Designing a nanobody against excinuclease ABC subunit C

The binder covers a surface of bacterial excinuclease ABC subunit C made up of a short strand, the loops around it and a neighbouring helical region. The binder is a nanobody, and it meets this surface mainly through its CDR2 and CDR3 loops. All structures and binding outcomes here are computed predictions, with no measurements behind them.

Target sequence: MFYVYILQSQKDKGLYIGYTNNLKKRIKEHQSGQVFATKGRSPMKLIHYQGFLSQKDALETEKYLKTTRGWERIHRMLNNTLK

Starting nanobody: QVQLQESGGGSVQAGGSLKLSCAASGRASSIKTWGWFRQAPGQDREFVATILSTGSTDYADSVKGRFTISRDNAKNTGYLQMNSLKPEDTAVYYCAANFFNVFGDESQYAYWGQGTQVTVSS

The predicted pose of the binder on its target:
């Protein structure tokens, strides 16, 4: 199973989109400050993830979500979470 | 859509200062995140600094204490003040932006400028 996930910084509410084949391990790495890209914005909260059987589908979804249209979809989809 | 244009690059002696600007046009008032990245020849593009609409900032360890990111929302412009420049700061500097508060690596940013060269000589 391959995952695309969304973290929210509790420090500044900024969002981060990532990809992994091991969601529990990757989230622990972010929360323990082991990921350079997110270490300055801890603590991090997992607010959404999507699981895929195909690695290619997961990577294409991650790429799409990082476009302007993808970011707009995230805000509509997570409207209540991001209030 | 947003177009970004960097300016303020150039050549400077080590220890000197430069201030980069990034002018945004189009839907520029919707920008919530400004970022700066740089790329030296033969290197991957690296994160330099980011500023969110909340005022929250973050910097690469290699530039902390020397570089300051700021923004002027009335002018739709992002800035990078670079002090105490070193030869290893030589790179093409890119501004980046997103309509949403984001952070992390370059893949998180939706809009990019064409880059401005900064050269620091010994």
């Amino acid at each position: 199973m391959f995952y695309v996930y969304i973290l929210q910084s509790q420090k500044d509410k900024g969002l981060y989109i990532g990809y992994t084949n091991n969601l529990k391990k990757r989230i622990k790495e972010h929360q323990s400050g082991q990921v350079f890209a997110t270490k300055g914005r801890s603590p991090m909260k997992l607010i959404h993830y999507q699981g895929f059987l195909s690695q290619k589908d997961a990577l294409e979804t991650e790429k799409y979500l990082k476009t302007t249209r993808g970011w707009e979809r995230i805000h509509r989809m997570l409207n209540n979470t991001l209030k | 859509q947003v177009q970004l244009q960097e300016s303020g690059g150039g050549s400077v002696q080590a220890g000197g200062s430069l201030k980069l600007s990034c002018a945004a046009s189009g839907r520029a008032s919707s920008i919530k995140t400004w970022g700066w990245f740089r790329q030296a020849p033969g290197q991957d593009r690296e994160f330099v600094a980011t500023i969110l609409s909340t005022g929250s900032t973050d910097y690469a360890d290699s530039v902390k204490g020397r570089f300051t990111i700021s923004r002027d929302n009335a002018k739709n412009t992002g800035y990078l003040q670079m002090n105490s420049l070193k030869p290893e700061d030589t790179a093409v500097y890119y501004c980046a932006a997103n309509f949403f508060n984001v952070f992390g690596d370059e893949s998180q940013y939706a809009y990019w400028g064409q880059g401005t060269q900064v050269t620091v000589s010994s």

Residues are numbered sequentially along each chain, without an antibody numbering scheme. Each trial makes its substitutions in the running best, which at first is the starting nanobody.

1. How does tyrosine in place of the binder's Asp105 compare with the running best? It is predicted to underperform. Asp105, in CDR3, only grazes the target's Tyr16 and Ala37, and the variant yields no reliable model of the complex. A bulky ring may not fit here, though the slight original contacts do not explain the loss. Asp105 stays.

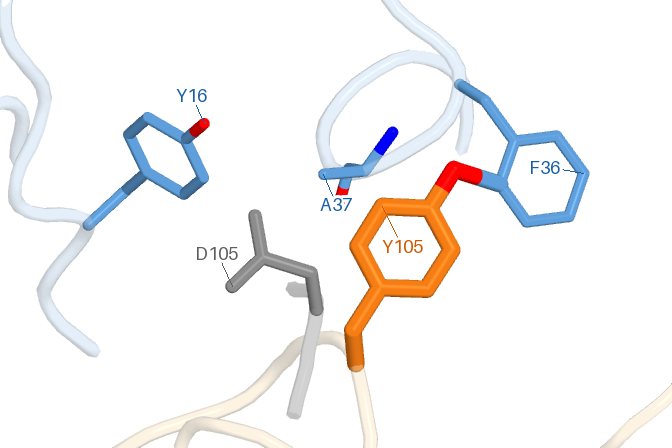
Tyrosine in place of Asp105 near the target's Tyr16, Phe36 and Ala37, with the old side chain gray, the new one orange and target residues blue. Throughout, dashed lines are the polar contacts of just the one model drawn; some don't hold up in repeat predictions, and the text doesn't count them.

2. With aspartate in place of Phe100 and tyrosine in place of Gly104, both in CDR3, is the binder predicted to hold more tightly or more loosely? More loosely. Phe100 rests against the target's Trp71, Glu72 and His75, while Gly104 brushes Tyr16 and Ala37. The variant cannot be placed with confidence. Aspartate gives up an aromatic face and could repel Glu72, and tyrosine could crowd the loop, so either may be responsible. Neither is kept.

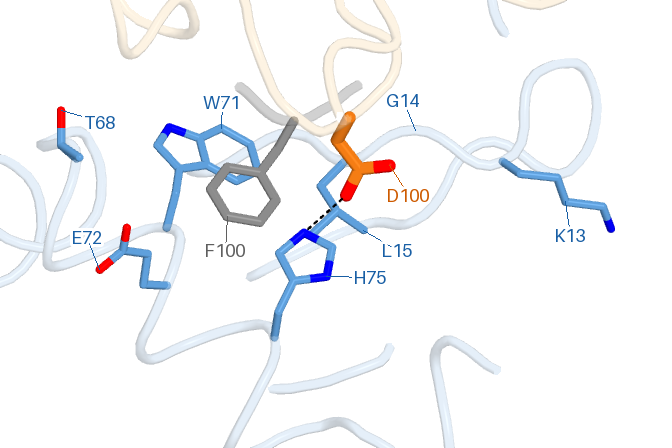
Aspartate in place of Phe100, with the target's Trp71, Glu72 and His75.

3. Will valine in place of Asn101 and glutamate in place of Phe103 let the binder engage more strongly? No, it is expected to engage less strongly. Both original CDR3 residues form backbone hydrogen bonds with the target's Leu15, and the Phe103 ring lies among Ser9, Gly14, Leu15, Tyr16, Thr38, Arg41 and Met44. No dependable pose emerges for the variant. A charged group plausibly suits this ring's site poorly, but valine may contribute too. Both are dropped.

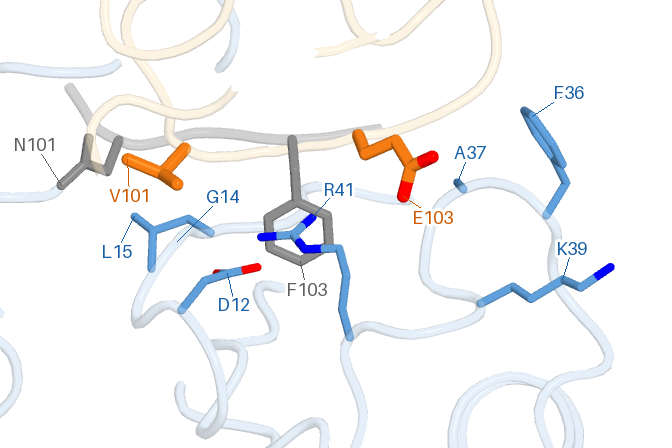
Glutamate in place of Phe103 and valine in place of Asn101, near the target's Gly14, Leu15 and Arg41.

4. Do glutamine in place of Phe99 and aspartate in place of Ser107 make a weaker binder? Not weaker, just about equivalent in the prediction. Position 99 of CDR3 trades a faint contact with the target's Thr68 for one with Glu72. Ser107 hydrogen-bonds to the target's Lys66, whereas Asp107 forms a salt bridge with it but also approaches the like-charged Glu62. The binder's Ser56 and Tyr111 lose hydrogen bonds to Asp12 and Thr68, and Phe103 loses its packing with Leu15. Gains and losses seem to cancel, and the running best is unchanged.

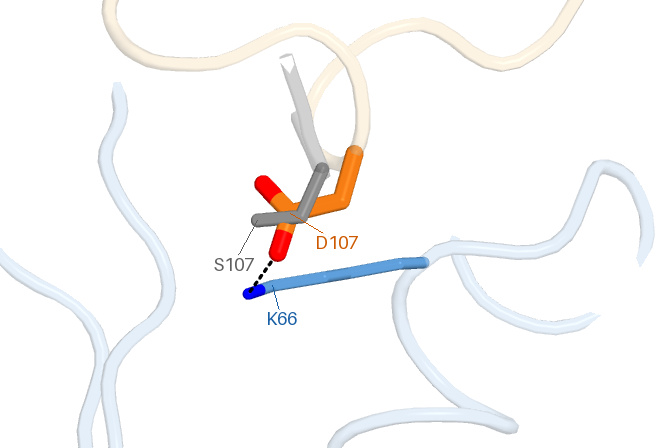
Aspartate in place of Ser107, beside the target's Lys66.

5. Would glutamine in place of Thr57 and glutamate in place of Gln108 be preferred for engaging the target? No, the running best is predicted to bind better. Thr57, in CDR2, hardly reaches the target's Arg41. Gln108, in CDR3, lies against Tyr16 and hydrogen-bonds to the backbone of Ile17. The variant's placement is uncertain. Glutamate keeps glutamine's shape but cannot donate a hydrogen bond, which may matter here, although the two substitutions are not separated. Neither is retained.

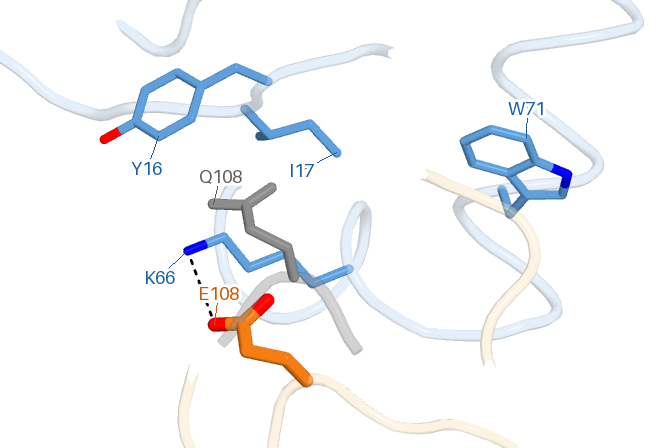
Glutamate in place of Gln108, with the target's Tyr16, Ile17, Lys66 and Trp71.

6. How do glutamine in place of Phe99 and lysine in place of Tyr111 affect the binder? It is predicted to outperform the running best by a wide margin. The contacts do not explain this: Tyr111 packs against and hydrogen-bonds to the target's Thr68, whereas Lys111 merely skims it, and Gln99 is only lightly in touch with Thr68 and Glu72. Replacing two rings at the edge of CDR3 with flexible polar chains may help the loop settle. Neither substitution can take sole credit, and both are carried forward.

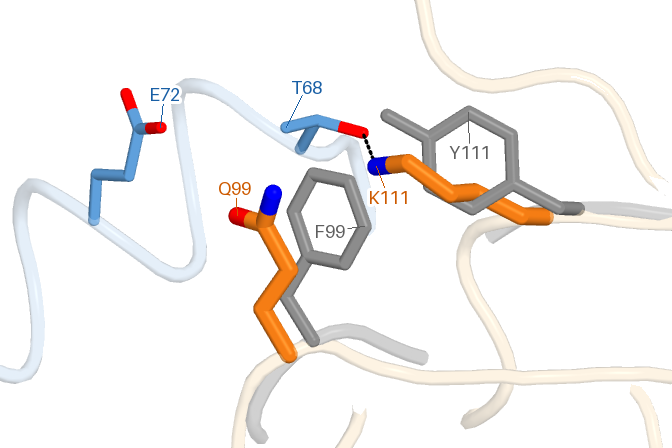
Lysine in place of Tyr111 and glutamine in place of Phe99, near the target's Thr68 and Glu72.

7. Is binding predicted to be tighter or looser with glycine in place of Phe100 and valine in place of Ala110? Much looser. Glycine removes the ring that covers the target's Trp71, Glu72 and His75, and it makes CDR3 more flexible. Ala110 sits just within reach of Lys66, Thr67, Thr68 and Trp71. With no trustworthy pose for the variant, the missing ring is a likely cause, but valine's effect is unknown. Both are discarded.

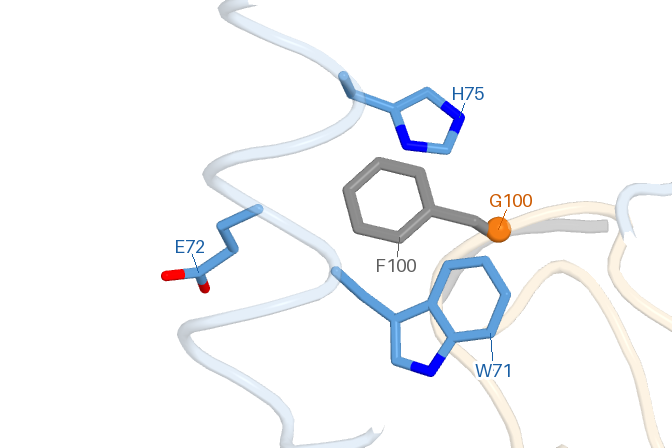
Glycine in place of Phe100, overlaid on the earlier design's pose beside the target's Trp71, Glu72 and His75.

8. Will phenylalanine in place of Leu52 and aspartate in place of Gln99 strengthen engagement? No, the predicted engagement is far weaker. Leu52, in CDR2, nestles against the target's Asp12, and Gln99 lies near Thr68 and Glu72. The modelled complex becomes unreliable. A rigid ring might fit poorly beside Asp12, or the new acid might be repelled by Glu72. The running best stands.

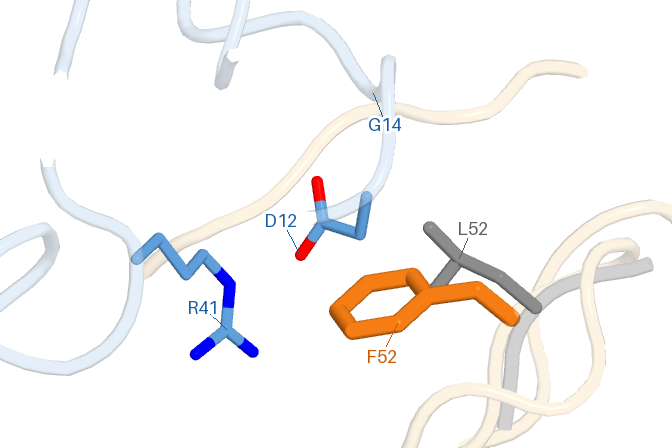
Phenylalanine in place of Leu52, with the target's Asp12, Gly14 and Arg41.

9. Do glutamate in place of Asn98 and methionine in place of Asp105 weaken the binder? Yes, greatly, according to the prediction. Asn98, in CDR3, packs against the target's Trp71, while Asp105 remains at the fringe of Tyr16 and Ala37. No convincing pose is found. A longer, charged chain may be unwelcome beside Trp71. This is also another loss involving Asp105, which might support the loop's shape in a way its target contacts do not show. Neither substitution is kept.

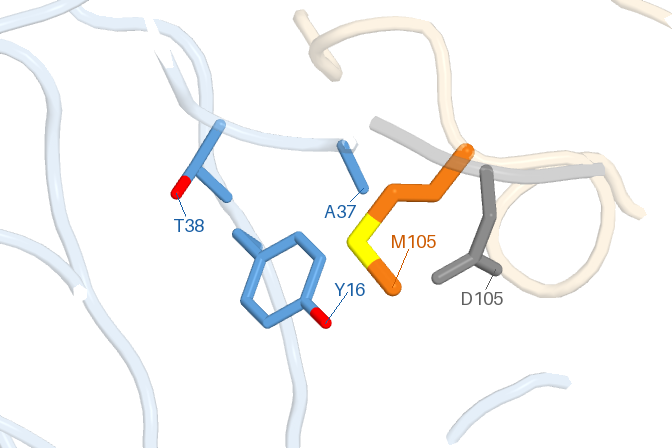
Methionine in place of Asp105, overlaid on the earlier design's pose near the target's Tyr16, Ala37 and Thr38.

10. Would isoleucine in place of Gln108 be preferred over the running best? No, the running best is expected to bind far better. Gln108 packs against the target's Tyr16 and Ile17 and hydrogen-bonds to the Ile17 backbone. Isoleucine is branched and has no polar group to make that bond, and the variant has no secure pose. Since this substitution is made alone, it suggests that hydrophobic bulk cannot stand in for the amide. Gln108 stays.

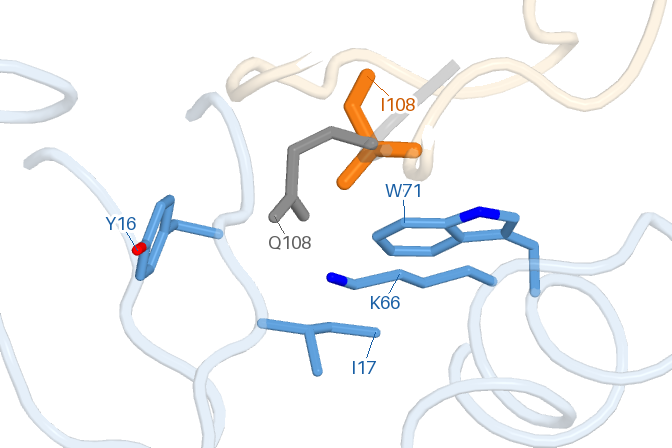
Isoleucine in place of Gln108, with the target's Tyr16, Ile17, Lys66 and Trp71.

11. How does the binder fare with glutamine in place of Leu52 and histidine in place of Phe100? It is predicted to fall far short of the running best. Leu52 ordinarily meets the target's Asp12, and Phe100 meets Trp71, Glu72 and His75. Both replacements are more polar, and the variant's position on the target is unresolved. Histidine's smaller ring may be a poor partner for Trp71, though the loss of leucine could matter as much. Both are set aside.

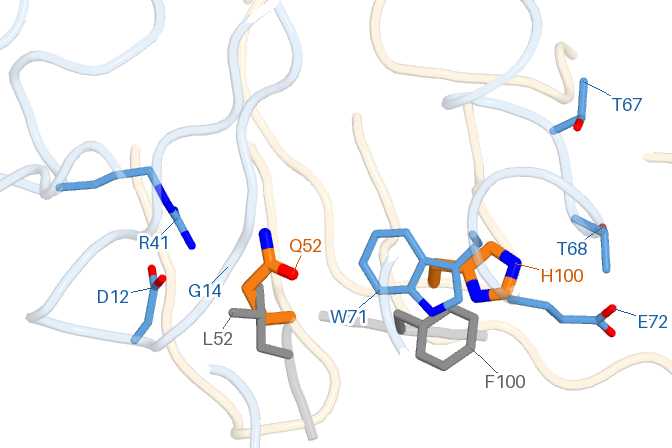
Histidine in place of Phe100 and glutamine in place of Leu52, with the target's Asp12, Arg41, Trp71 and Glu72.

12. With tyrosine in place of Asp58 and serine in place of Lys111, is the predicted hold tighter or looser? Looser. In CDR2, Asp58 scarcely meets the target's Arg41, whereas Tyr58 packs against Arg41 and Asp12 and hydrogen-bonds to Asp12. The binder's Ser56 loses its own bond and packing with Asp12. Ser111, like Lys111, only brushes Thr68. The contacts leave the cause open: the exchange at Asp12 may bring no net gain, or lysine's length and charge may be missed. The pair is not adopted.

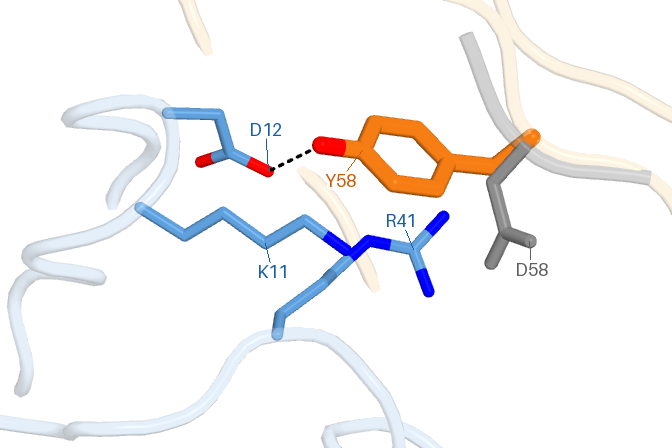
Tyrosine in place of Asp58, with the target's Lys11, Asp12 and Arg41.

13. Will proline in place of Ala110 let the binder engage more strongly? Yes, it is predicted to. Alanine only grazes the target's Lys66, Thr67, Thr68 and Trp71, while proline packs against Thr67, Thr68 and Trp71. Its compact ring appears to fill the gap against the helical region, and its constrained backbone may also steady CDR3. The gain belongs to this substitution alone, and Pro110 joins the running best.

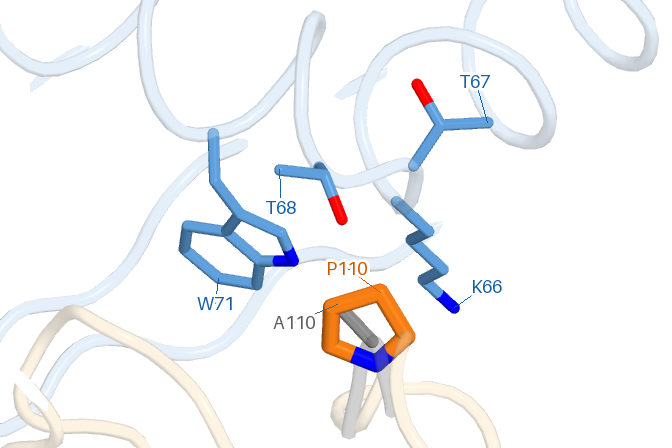
Proline in place of Ala110, with the target's Lys66, Thr67, Thr68 and Trp71.

14. Do serine in place of Thr50 and tyrosine in place of Asp58 make a weaker binder? Not weaker; the prediction is for a stronger one. Both original CDR2 residues are barely in contact with the target's Arg41. Ser50 now hydrogen-bonds to it, and Tyr58 packs against Arg41 and Asp12, again taking over the Asp12 hydrogen bond and packing from the binder's Ser56. Tyr58 makes the same contacts as in trial 12, so its value seems to depend on its company, here Ser50, Pro110 and the retained Lys111. Both substitutions are carried forward.

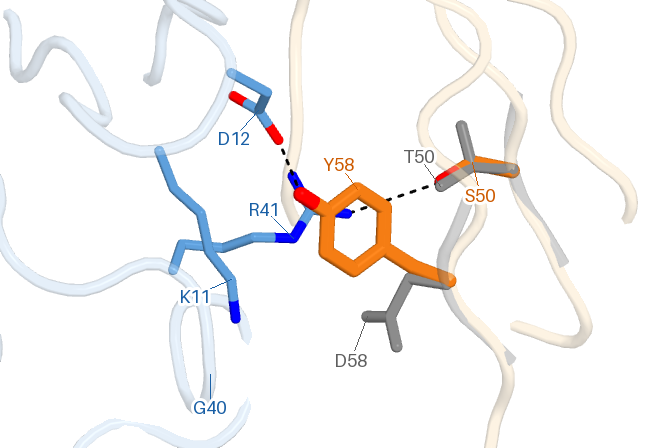
Tyrosine in place of Asp58 and serine in place of Thr50, near the target's Asp12, Gly40 and Arg41.

15. Would aspartate in place of Gln99 and tyrosine in place of Phe103 be preferred? No, the running best is predicted to bind much better. Asp99 puts a negative charge close to the target's Glu72, where glutamine is neutral. Tyr103 keeps the backbone bond to Leu15 and much of phenylalanine's packing, but no longer packs against Leu15 or Tyr16. The binder's Ser50 also loses its bond to Arg41. Charge repulsion would fit trial 8 as well, yet the added hydroxyl may share the blame. Neither is kept.

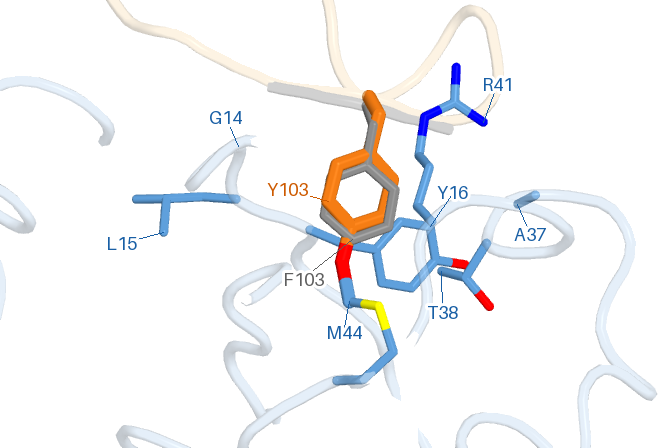
Tyrosine in place of Phe103, among the target's Gly14, Leu15, Tyr16, Thr38, Arg41 and Met44.

16. How does asparagine in place of Gln108 compare with the running best? It is predicted to underperform by a large margin. Asparagine keeps the amide but is one carbon shorter. It loses glutamine's packing with the target's Tyr16 and its bond to the Ile17 backbone, and just skims Lys66 and Trp71. The binder's Ser50 loses its bond to Arg41, and Ser107 its packing with Lys66. Taken with the glutamate and isoleucine variants, this suggests that the site needs both a neutral amide and glutamine's reach. Gln108 stays.

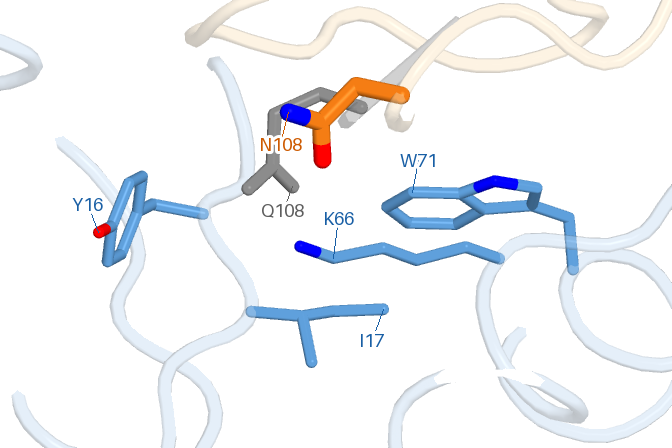
Asparagine in place of Gln108, with the target's Tyr16, Ile17, Lys66 and Trp71.

The best design overall comes from trial 14 and differs from the start by Ser50, Tyr58, Gln99, Pro110 and Lys111. It is predicted to bind far better than the starting nanobody, with a confidently modelled interface.

Final nanobody: QVQLQESGGGSVQAGGSLKLSCAASGRASSIKTWGWFRQAPGQDREFVASILSTGSTYYADSVKGRFTISRDNAKNTGYLQMNSLKPEDTAVYYCAANQFNVFGDESQYPKWGQGTQVTVSS

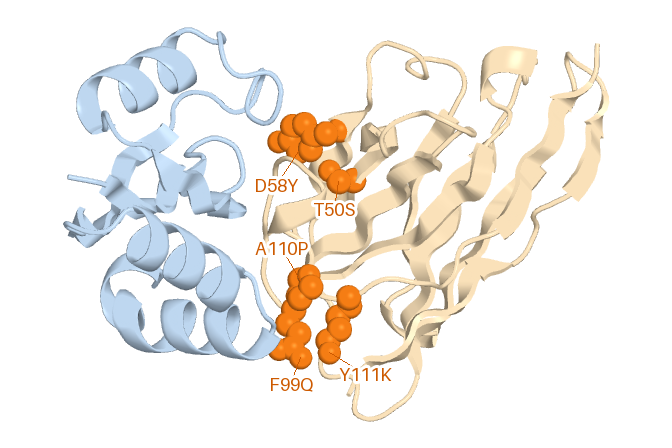
The whole final complex, with the target pale blue, the binder pale orange and the side chains that differ from the start as orange spheres.

Against this target, the predictions favor a CDR3 that spans the strand and the helical region. On the strand, the binder's Asn101 and Phe103 bond through their backbones to the target's Leu15, the Phe103 ring sits between Tyr16, Arg41 and Met44, and the long neutral amide of Gln108 reaches the Ile17 backbone. On the helical side, the binder's Asn98, Phe100, Val102 and compact Pro110 gather around the target's Trp71, while the small polar Ser107 bonds to Lys66. The predictions also favor flexible polar Gln99 and Lys111 together at the edge, with Lys111 bonding to the target's Thr68 in the final model. In CDR2, they favor Ser50 paired with aromatic Tyr58, alongside aliphatic Leu52, to hold the target's Asp12 and Arg41.

They disfavor shortening Gln108 or making it nonpolar, and putting tyrosine at binder position 105. Variants that replace Phe100, Phe103 or Leu52, or that place an acid near the target's Glu72, are also predicted to bind worse, though each carries a second substitution, so those cautions are less certain.